Mutating a minibinder against a SpoVG family protein

The target is a SpoVG family protein from the Microgenomates group.

Target sequence: MKILDTVKIKIRLKGIDDNPLAIVTLNLNDEIELRFCPILWKQSHTGLFFTMPSLKSHGFQNCVVILNEEEYKELQSKVMQEFLEKAKEHYYPDEFKKIEAAVNKEKEEELNIDELPI

Starting binder: SEEDAEGEPPALRPYGDQYYQVKMNRFSSLHRRALVAGSDSAAIRRRLVAIFARSMREVFAPKRAERLIRRFQDRLDEVEREFAAEQQ

Folding the sequences together gives this model.
């Protein structure tokens, strides 16, 4: 069973200066609920990324790991897309511009990596 | 005792935080592809290390970021040794 076939995404948006900026709940096949998955600002608000729940024990270590990397990347993309749709209607225009810039910077980095002269 | 280095819980998987693990796997795969293709793999490696280091420093505390960067460089050294062995 693929995660994306059964996942339901619920996003709770926080204030623009909060970190996490958002808290995500993933419902897997109506059988498992992963709570407190964060959307985090990078330092200096230069990027945003979604990750799985983690423990603050000797650094942040994920309590949940999605072993199939392709499915994890697809889930991250879906979460961030839904986050942007909700954020556009929730934050003031200047705040949303900051959010959009941080998300686009992550996408630009991915494109630059894909364009390496191999 | 070696499982308790720097106080990490011994029961955790070696992959730890997926943020760094996904980048490490992807970037080491790109480096291997550059080696196989006969590309300028040294230049590509330098760019990958720079991007990886920036990403780690933006997300993790300094001591952990530097440890992860070192682990990534070790991984790339391993990839190069494996490739060299395959050329014999």
């Amino acid at each position: 069973m693929k995660i994306l076939d059964t996942v339901k995404i619920k996003i709770r948006l926080k204030g623009i200066d909060d970190n996490p900026l958002a808290i995500v709940t993933l419902n897997l096949n109506d059988e498992i609920e992963l709570r407190f998955c964060p959307i985090l600002w990078k330092q200096s608000h230069t990027g945003l990324f979604f990750t799985m729940p983690s423990l603050k024990s000797h650094g942040f270590q994920n309590c949940v790991v999605i072993l199939n990397e392709e499915e994890y990347k697809e889930l991250q993309s879906k979460v961030m897309q839904e986050f942007l749709e909700k954020a556009k209607e929730h934050y003031y225009p200047d705040e949303f511009k900051k959010i959009e810039a941080a998300v686009n910077k992550e996408k630009e980095e991915e494109l630059n990596i894909d364009e390496l002269p191999i | 005792s070696e499982e308790d280095a720097e106080g990490e819980p011994p029961a955790l998987r070696p992959y730890g935080d997926q943020y760094y693990q996904v980048k490490m796997n992807r970037f080491s795969s790109l480096h291997r592809r550059a080696l196989v293709a006969g590309s300028d793999s040294a230049a590509i490696r330098r760019r990958l290390v720079a991007i990886f280091a920036r990403s780690m420093r933006e997300v993790f505390a300094p001591k952990r970021a530097e440890r992860l960067i070192r682990r990534f460089q070790d991984r790339l050294d391993e990839v190069e040794r494996e490739f060299a062995a395959e050329q014999q």

All structures and binding effects described here are computed predictions, not laboratory measurements.

Candidate 1. True or false: E8V/Y15F/L30E weakens the binder? Prediction: False; binding barely shifts, and the starting design remains the parent sequence. Binder Glu30 keeps leucine's contact with target Ile118 and also reaches Ile113, presumably through its hydrocarbon stem. The other mutated residues make little or no contact.

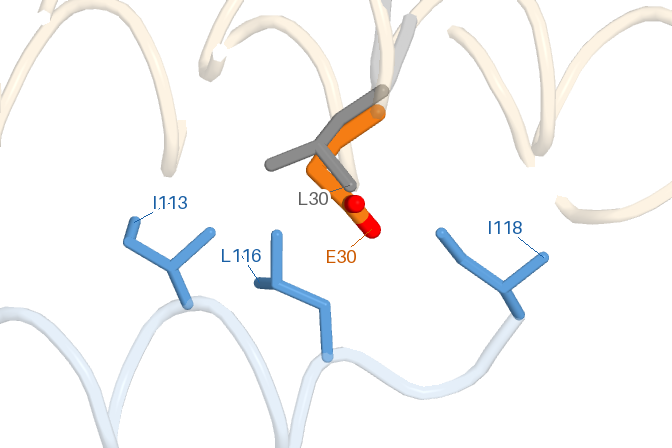
L30E beside target Ile113, Leu116 and Ile118, with the old side chain gray, the new one orange and target residues blue. Here and below, any dashes link polar atoms that lie close in one sampled model; the discussion ignores those that don't recur across predictions.

Candidate 2. Does L12S/S39Y/S55R bind worse than the parent sequence? Prediction: Yes, so it is dropped. Binder Ser39 originally rests against target Ile118, and binder Ser55 grazes target Glu109. Larger residues might crowd these spots, but the new complex is too uncertain to tell.

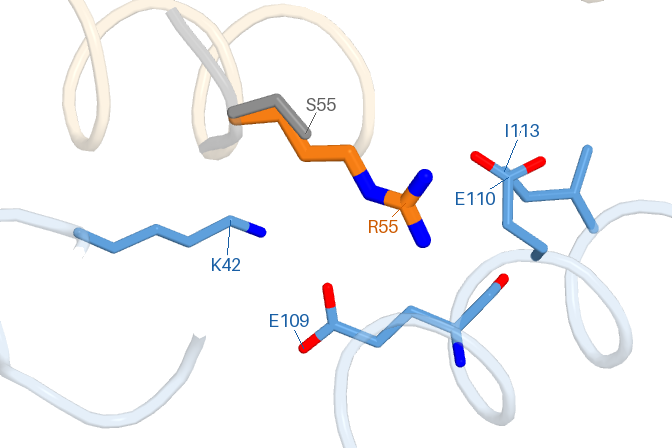
S55R near target Lys42, Glu109, Glu110 and Ile113.

Candidate 3. What is the effect of F60M on binding? Prediction: None. Binder Met60 gains a hydrogen bond to target Gln43, but through its backbone, which any residue could supply. The parent sequence stays.

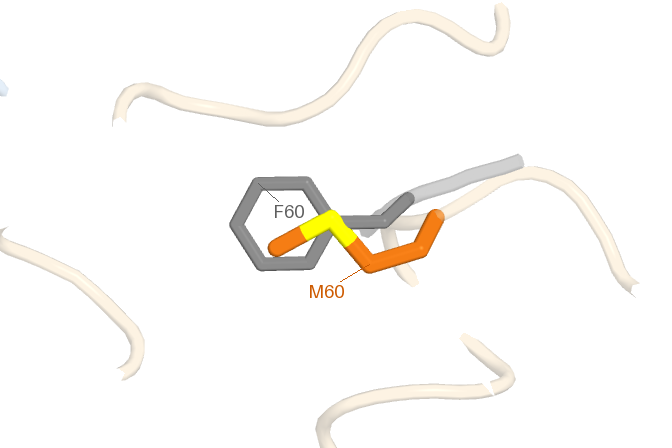
F60M, with no target residue near enough to draw.

Candidate 4. Does P9E/R33T/E58S improve binding? Prediction: No, it stays about the same, and the mutations are dropped. Binder Ser58 gives up glutamate's salt bridge to target Lys42 but keeps the backbone hydrogen bond with Gln43, suggesting the charge is dispensable here.

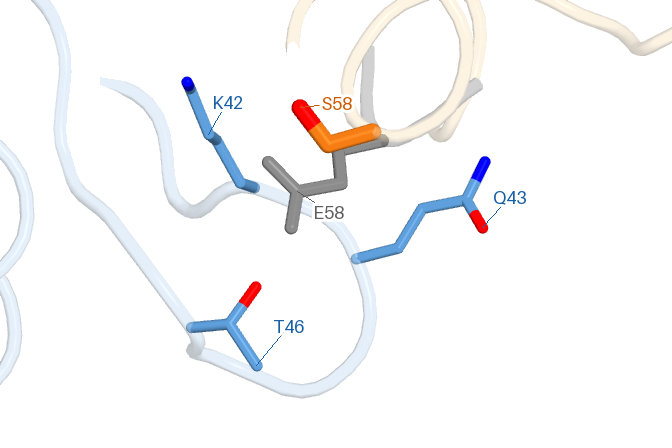
E58S beside target Lys42, Gln43 and Thr46.

Candidate 5. True or false: Y19K/S55E/E58Y weakens binding? Prediction: True, and it is discarded. The binder loses Tyr19, which hydrogen-bonds to target Lys42 and lies against Phe49, along with the acid that pairs with Lys42. Charge repulsion may contribute, but no reliable arrangement emerges.

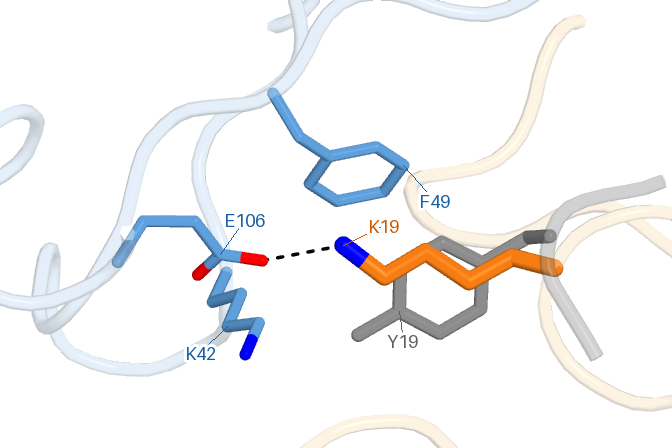
Y19K near target Lys42, Phe49 and Glu106.

Candidate 6. Is S39N/S55L/V59L a poorer binder than the parent sequence? Prediction: Yes, so the parent stays. Beforehand, binder Ser39 touches target Ile118 and binder Val59 touches target Phe49. The mutant cannot be placed with confidence, leaving the cause unresolved.

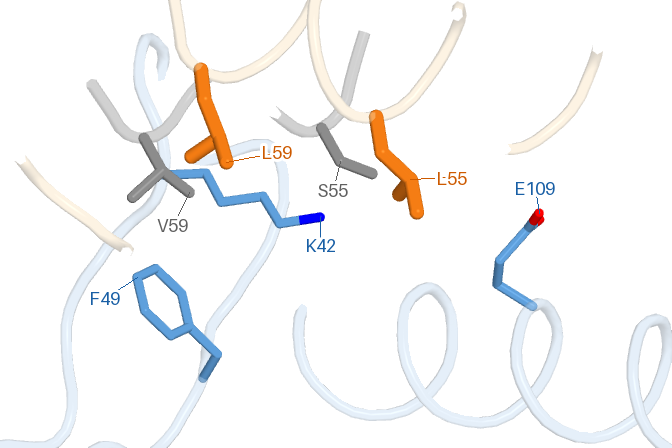
V59L and S55L near target Lys42, Phe49 and Glu109.

Candidate 7. Which word describes the effect of V22L/I44R/I51R on binding? Prediction: Decline. Binder Ile44 and Ile51 normally cover target Ile118 and Ile113. Charged arginines probably suit these oily partners poorly, although the new placement is uncertain. Nothing is kept.

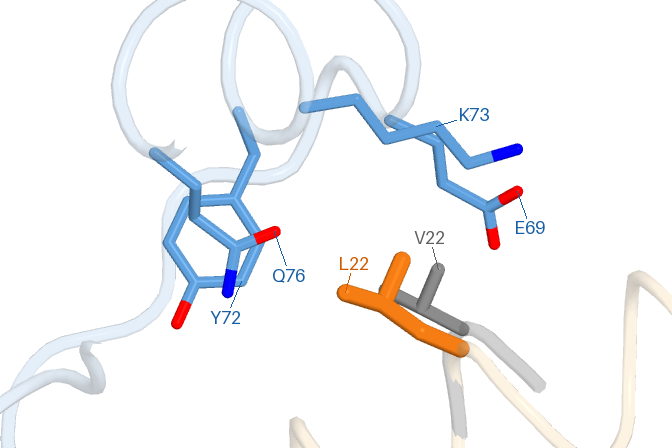
V22L near target Glu69, Tyr72, Lys73 and Gln76.

Candidate 8. Does A37G/I51V/S55T bind better? Prediction: No, about the same, so the parent stands. The smaller binder Val51 still meets target Ile113. As the binder shifts, its Tyr19 gains a hydrogen bond to target Glu106 while its Ile44 leaves target Ile118, perhaps an even trade.

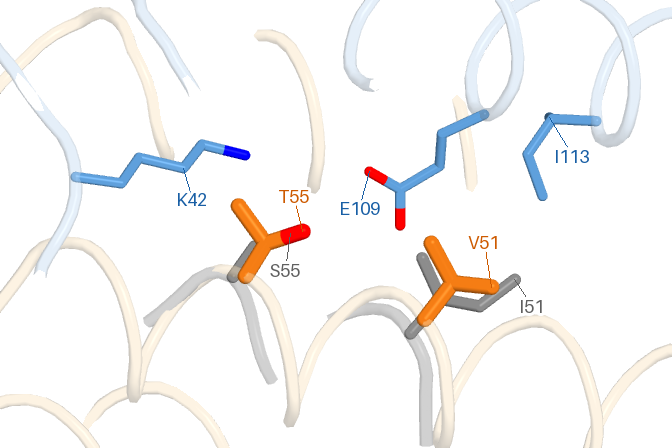
I51V and S55T beside target Lys42, Glu109 and Ile113.

Candidate 9. True or false: G16Y makes a weaker binder? Prediction: False, it binds more strongly and becomes the parent sequence. Binder Gly16 only brushes target Asn62, whereas tyrosine lies against target Phe49 and hydrogen-bonds to Asn19 and the Trp41 backbone. A ring with a polar tip appears well matched to this mixed surface. The binder repositions, bringing its Leu12 onto target Asn19 and Leu40 and its Tyr15 onto target Pro38, while its Gln18 gives up earlier contacts.

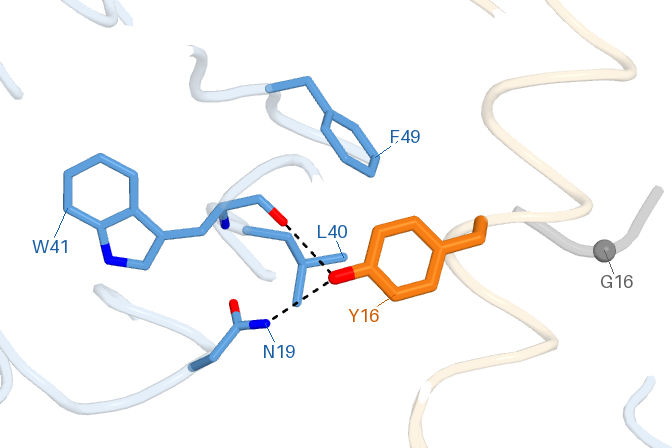
G16Y among target Asn19, Leu40, Trp41 and Phe49, with the old binder overlaid on the new pose.

Candidate 10. Does N25S/R26K/V59W bind worse than the parent sequence? Prediction: Yes, far worse, and it is rejected. Binder Lys26 retains the salt bridge to target Glu110 but loses arginine's packing against Glu69, Lys73 and Ile113. Bulky binder Trp59 sits against target Lys42, which loses its hydrogen bond to binder Tyr19. Either change could contribute.

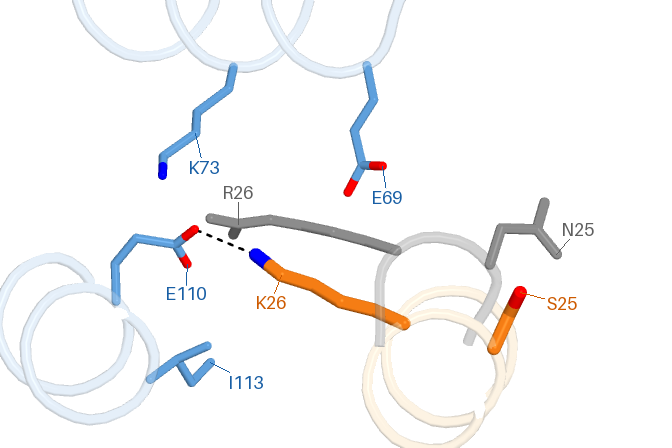
R26K and N25S near target Glu69, Lys73, Glu110 and Ile113.

Candidate 11. What follows for binding from E6D/L12E/R47I? Prediction: Decline. Binder Glu12 loses leucine's contacts with target Asn19, Pro20 and Leu40, and the binder shifts, taking its Tyr15 off target Pro38, Leu40 and Thr51. Binder Ile47 still meets target Leu116, so position 12 seems the likelier cause. The parent stays.

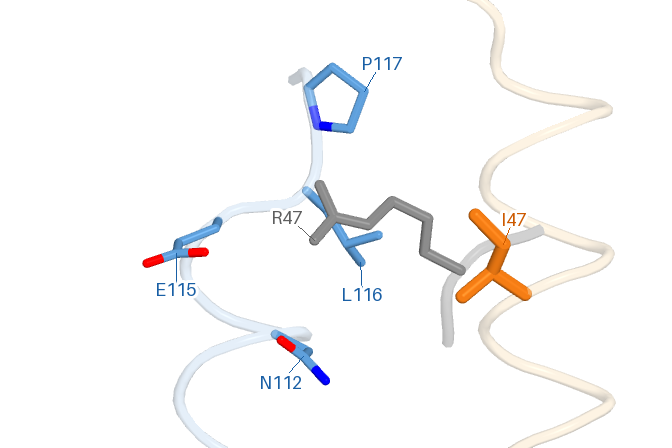
R47I beside target Asn112, Glu115, Leu116 and Pro117.

Candidate 12. Does A61N strengthen binding? Prediction: No, it is essentially unchanged, and alanine stays. Either residue in this binder loop merely skims target Gln43.

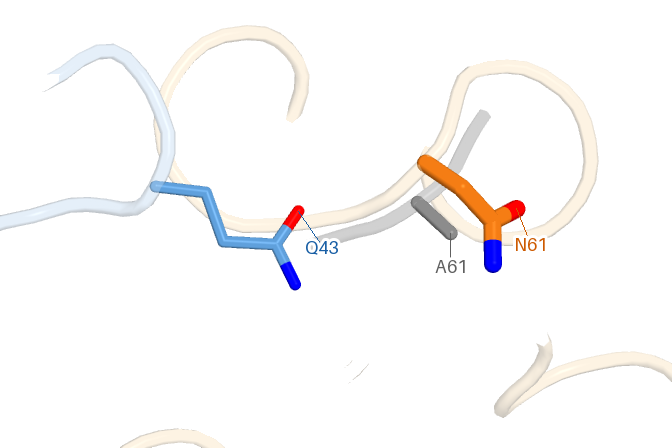
A61N near target Gln43.

Candidate 13. True or false: A11V/Y19F/F60L weakens binding? Prediction: True, so it is dropped. Binder Phe19 still nestles against target Lys42 and Phe49 but lacks the hydroxyl that hydrogen-bonds to Lys42. That loss plausibly matters, though binder Leu12 also slips off target Leu40.

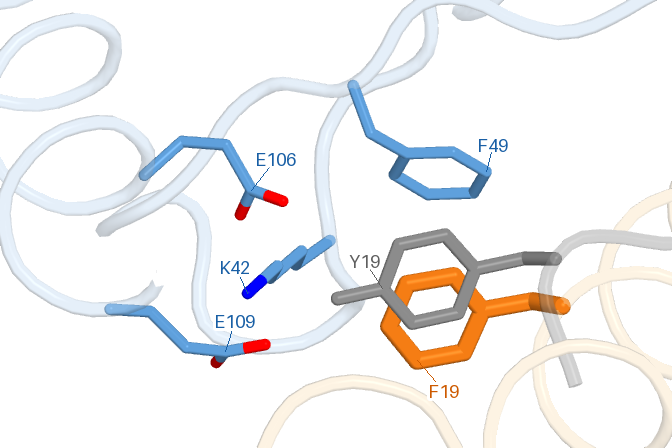
Y19F beside target Lys42, Phe49, Glu106 and Glu109.

Candidate 14. Is D17E/V22Y/E58D a worse binder than the parent sequence? Prediction: No, it binds better, and all three mutations carry forward. Binder Tyr22 rests on target Tyr72, which valine hardly reaches. Binder Asp58 keeps the salt bridges to target Lys42 and Lys105 and adds hydrogen bonds to Ser44 and Thr46. Either may help, while binder Glu17 makes no lasting contact.

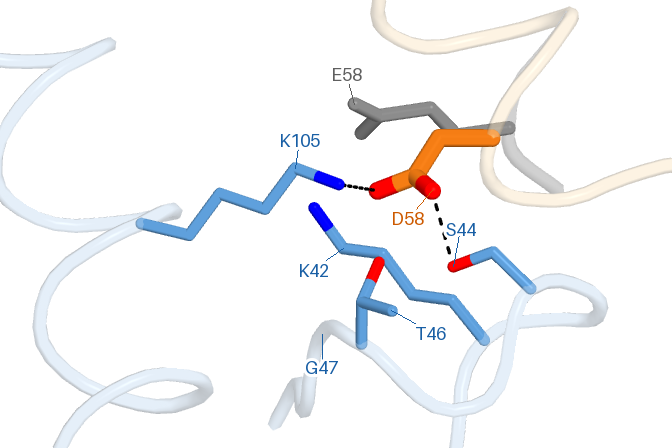
E58D among target Lys42, Ser44, Thr46 and Lys105.

Candidate 15. Which word sums up the binding effect of L12V/S55N/D58E? Prediction: Improvement. This becomes the parent sequence. Binder Asn55 hydrogen-bonds to target Glu109, which the shorter serine only grazes, and binder Val12 still contacts target Asn19 and Leu40. Restored binder Glu58 keeps its salt bridges but loses aspartate's extra hydrogen bonds, suggesting these are not essential. No single mutation can be credited.

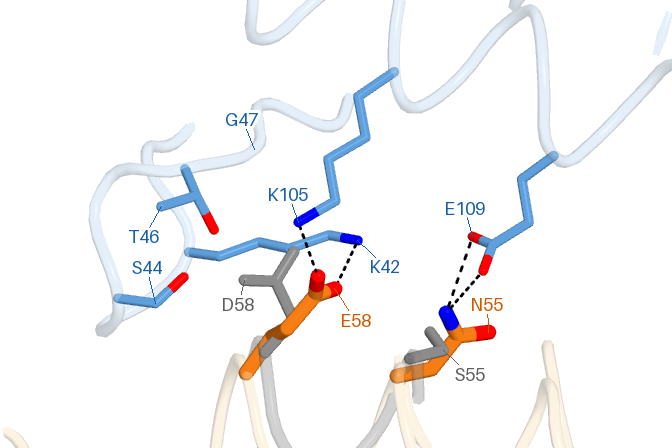
D58E and S55N near target Lys42, Ser44, Thr46, Lys105 and Glu109.

Candidate 16. Does N55D improve binding? Prediction: No, it stays level, and asparagine is retained. Binder Asp55 forms a salt bridge with target Lys42, but its negative charge now lies near target Glu109, the former hydrogen-bond partner. Attraction and repulsion may cancel.

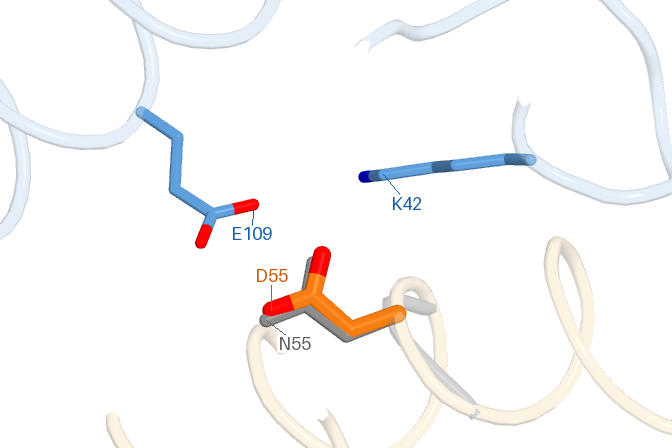
N55D beside target Lys42 and Glu109.

Candidate 17. True or false: P14A/Y15H/V59L weakens binding? Prediction: False; it hardly changes, and the parent stands. Binder His15 keeps tyrosine's contacts with target Pro38, Leu40 and Thr51 and hydrogen-bonds to Ser54. Binder Ala14 and Leu59 still touch target Phe60 and Lys42, respectively, so the replacements seem to fill similar roles.

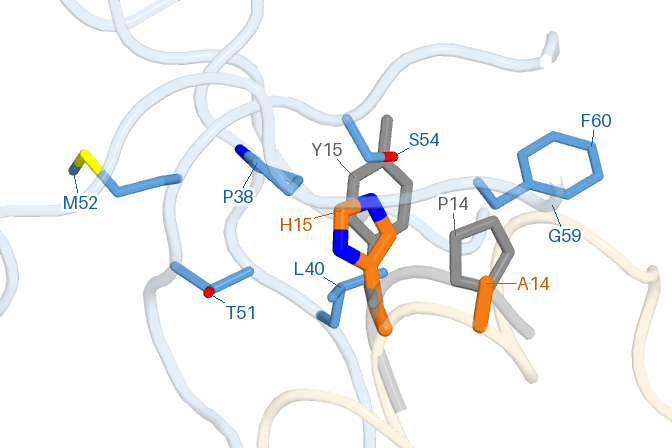
Y15H and P14A near target Pro38, Leu40, Thr51, Ser54 and Phe60.

Candidate 18. Does E17N bind worse than the parent sequence? Prediction: Yes, so glutamate stays. Binder Asn17 gains contact with target Phe60. Elsewhere, target Glu109 loses contact with binder Ile51 and lies near the like-charged binder Glu58. These contacts do not clearly explain the decline.

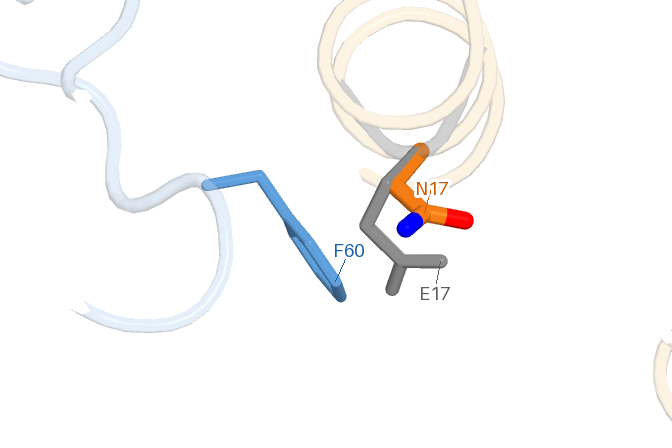
E17N beside target Phe60.

The best design overall is candidate 15, predicted to bind far better than the start. Its net mutations are L12V/G16Y/D17E/V22Y/S55N.

Final binder: SEEDAEGEPPAVRPYYEQYYQYKMNRFSSLHRRALVAGSDSAAIRRRLVAIFARNMREVFAPKRAERLIRRFQDRLDEVEREFAAEQQ

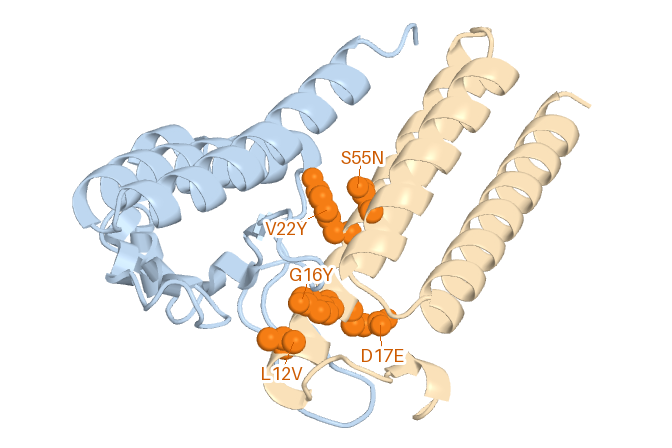
The final complex, with the target pale blue, the binder pale orange and side chains that differ from the start as orange spheres.

The predictions favor aromatic residues along the binder's first helix. Tyr16, which combines packing against target Phe49 with hydrogen bonds, has the clearest support because it is introduced alone. Binder Tyr19 offers its hydroxyl to target Lys42, and binder Tyr22 reaches target Tyr72 and Gln76. Near target Leu40, the favored binder residues are leucine or valine at 12 and a ring, tyrosine or histidine, at 15.

In the modelled interface, binder Phe27, Leu30, Ile44, Leu48 and Ile51 provide a nonpolar surface for target Ile113, Leu116 and Ile118. Polar binder residues complete the fit: Arg26 pairs with target Glu110, Asn55 with target Glu109, and an acid at 58 with target Lys42 and Lys105, although backbone bonding at 58 may matter more than charge.

The predictions disfavor candidates that put charges at binder positions 12, 19, 44 or 51, remove the Tyr19 hydroxyl, or combine Lys26 with Trp59, though these warnings all come from grouped mutations. Binder Asn17 is disfavored on its own, so an added contact need not mean stronger predicted binding.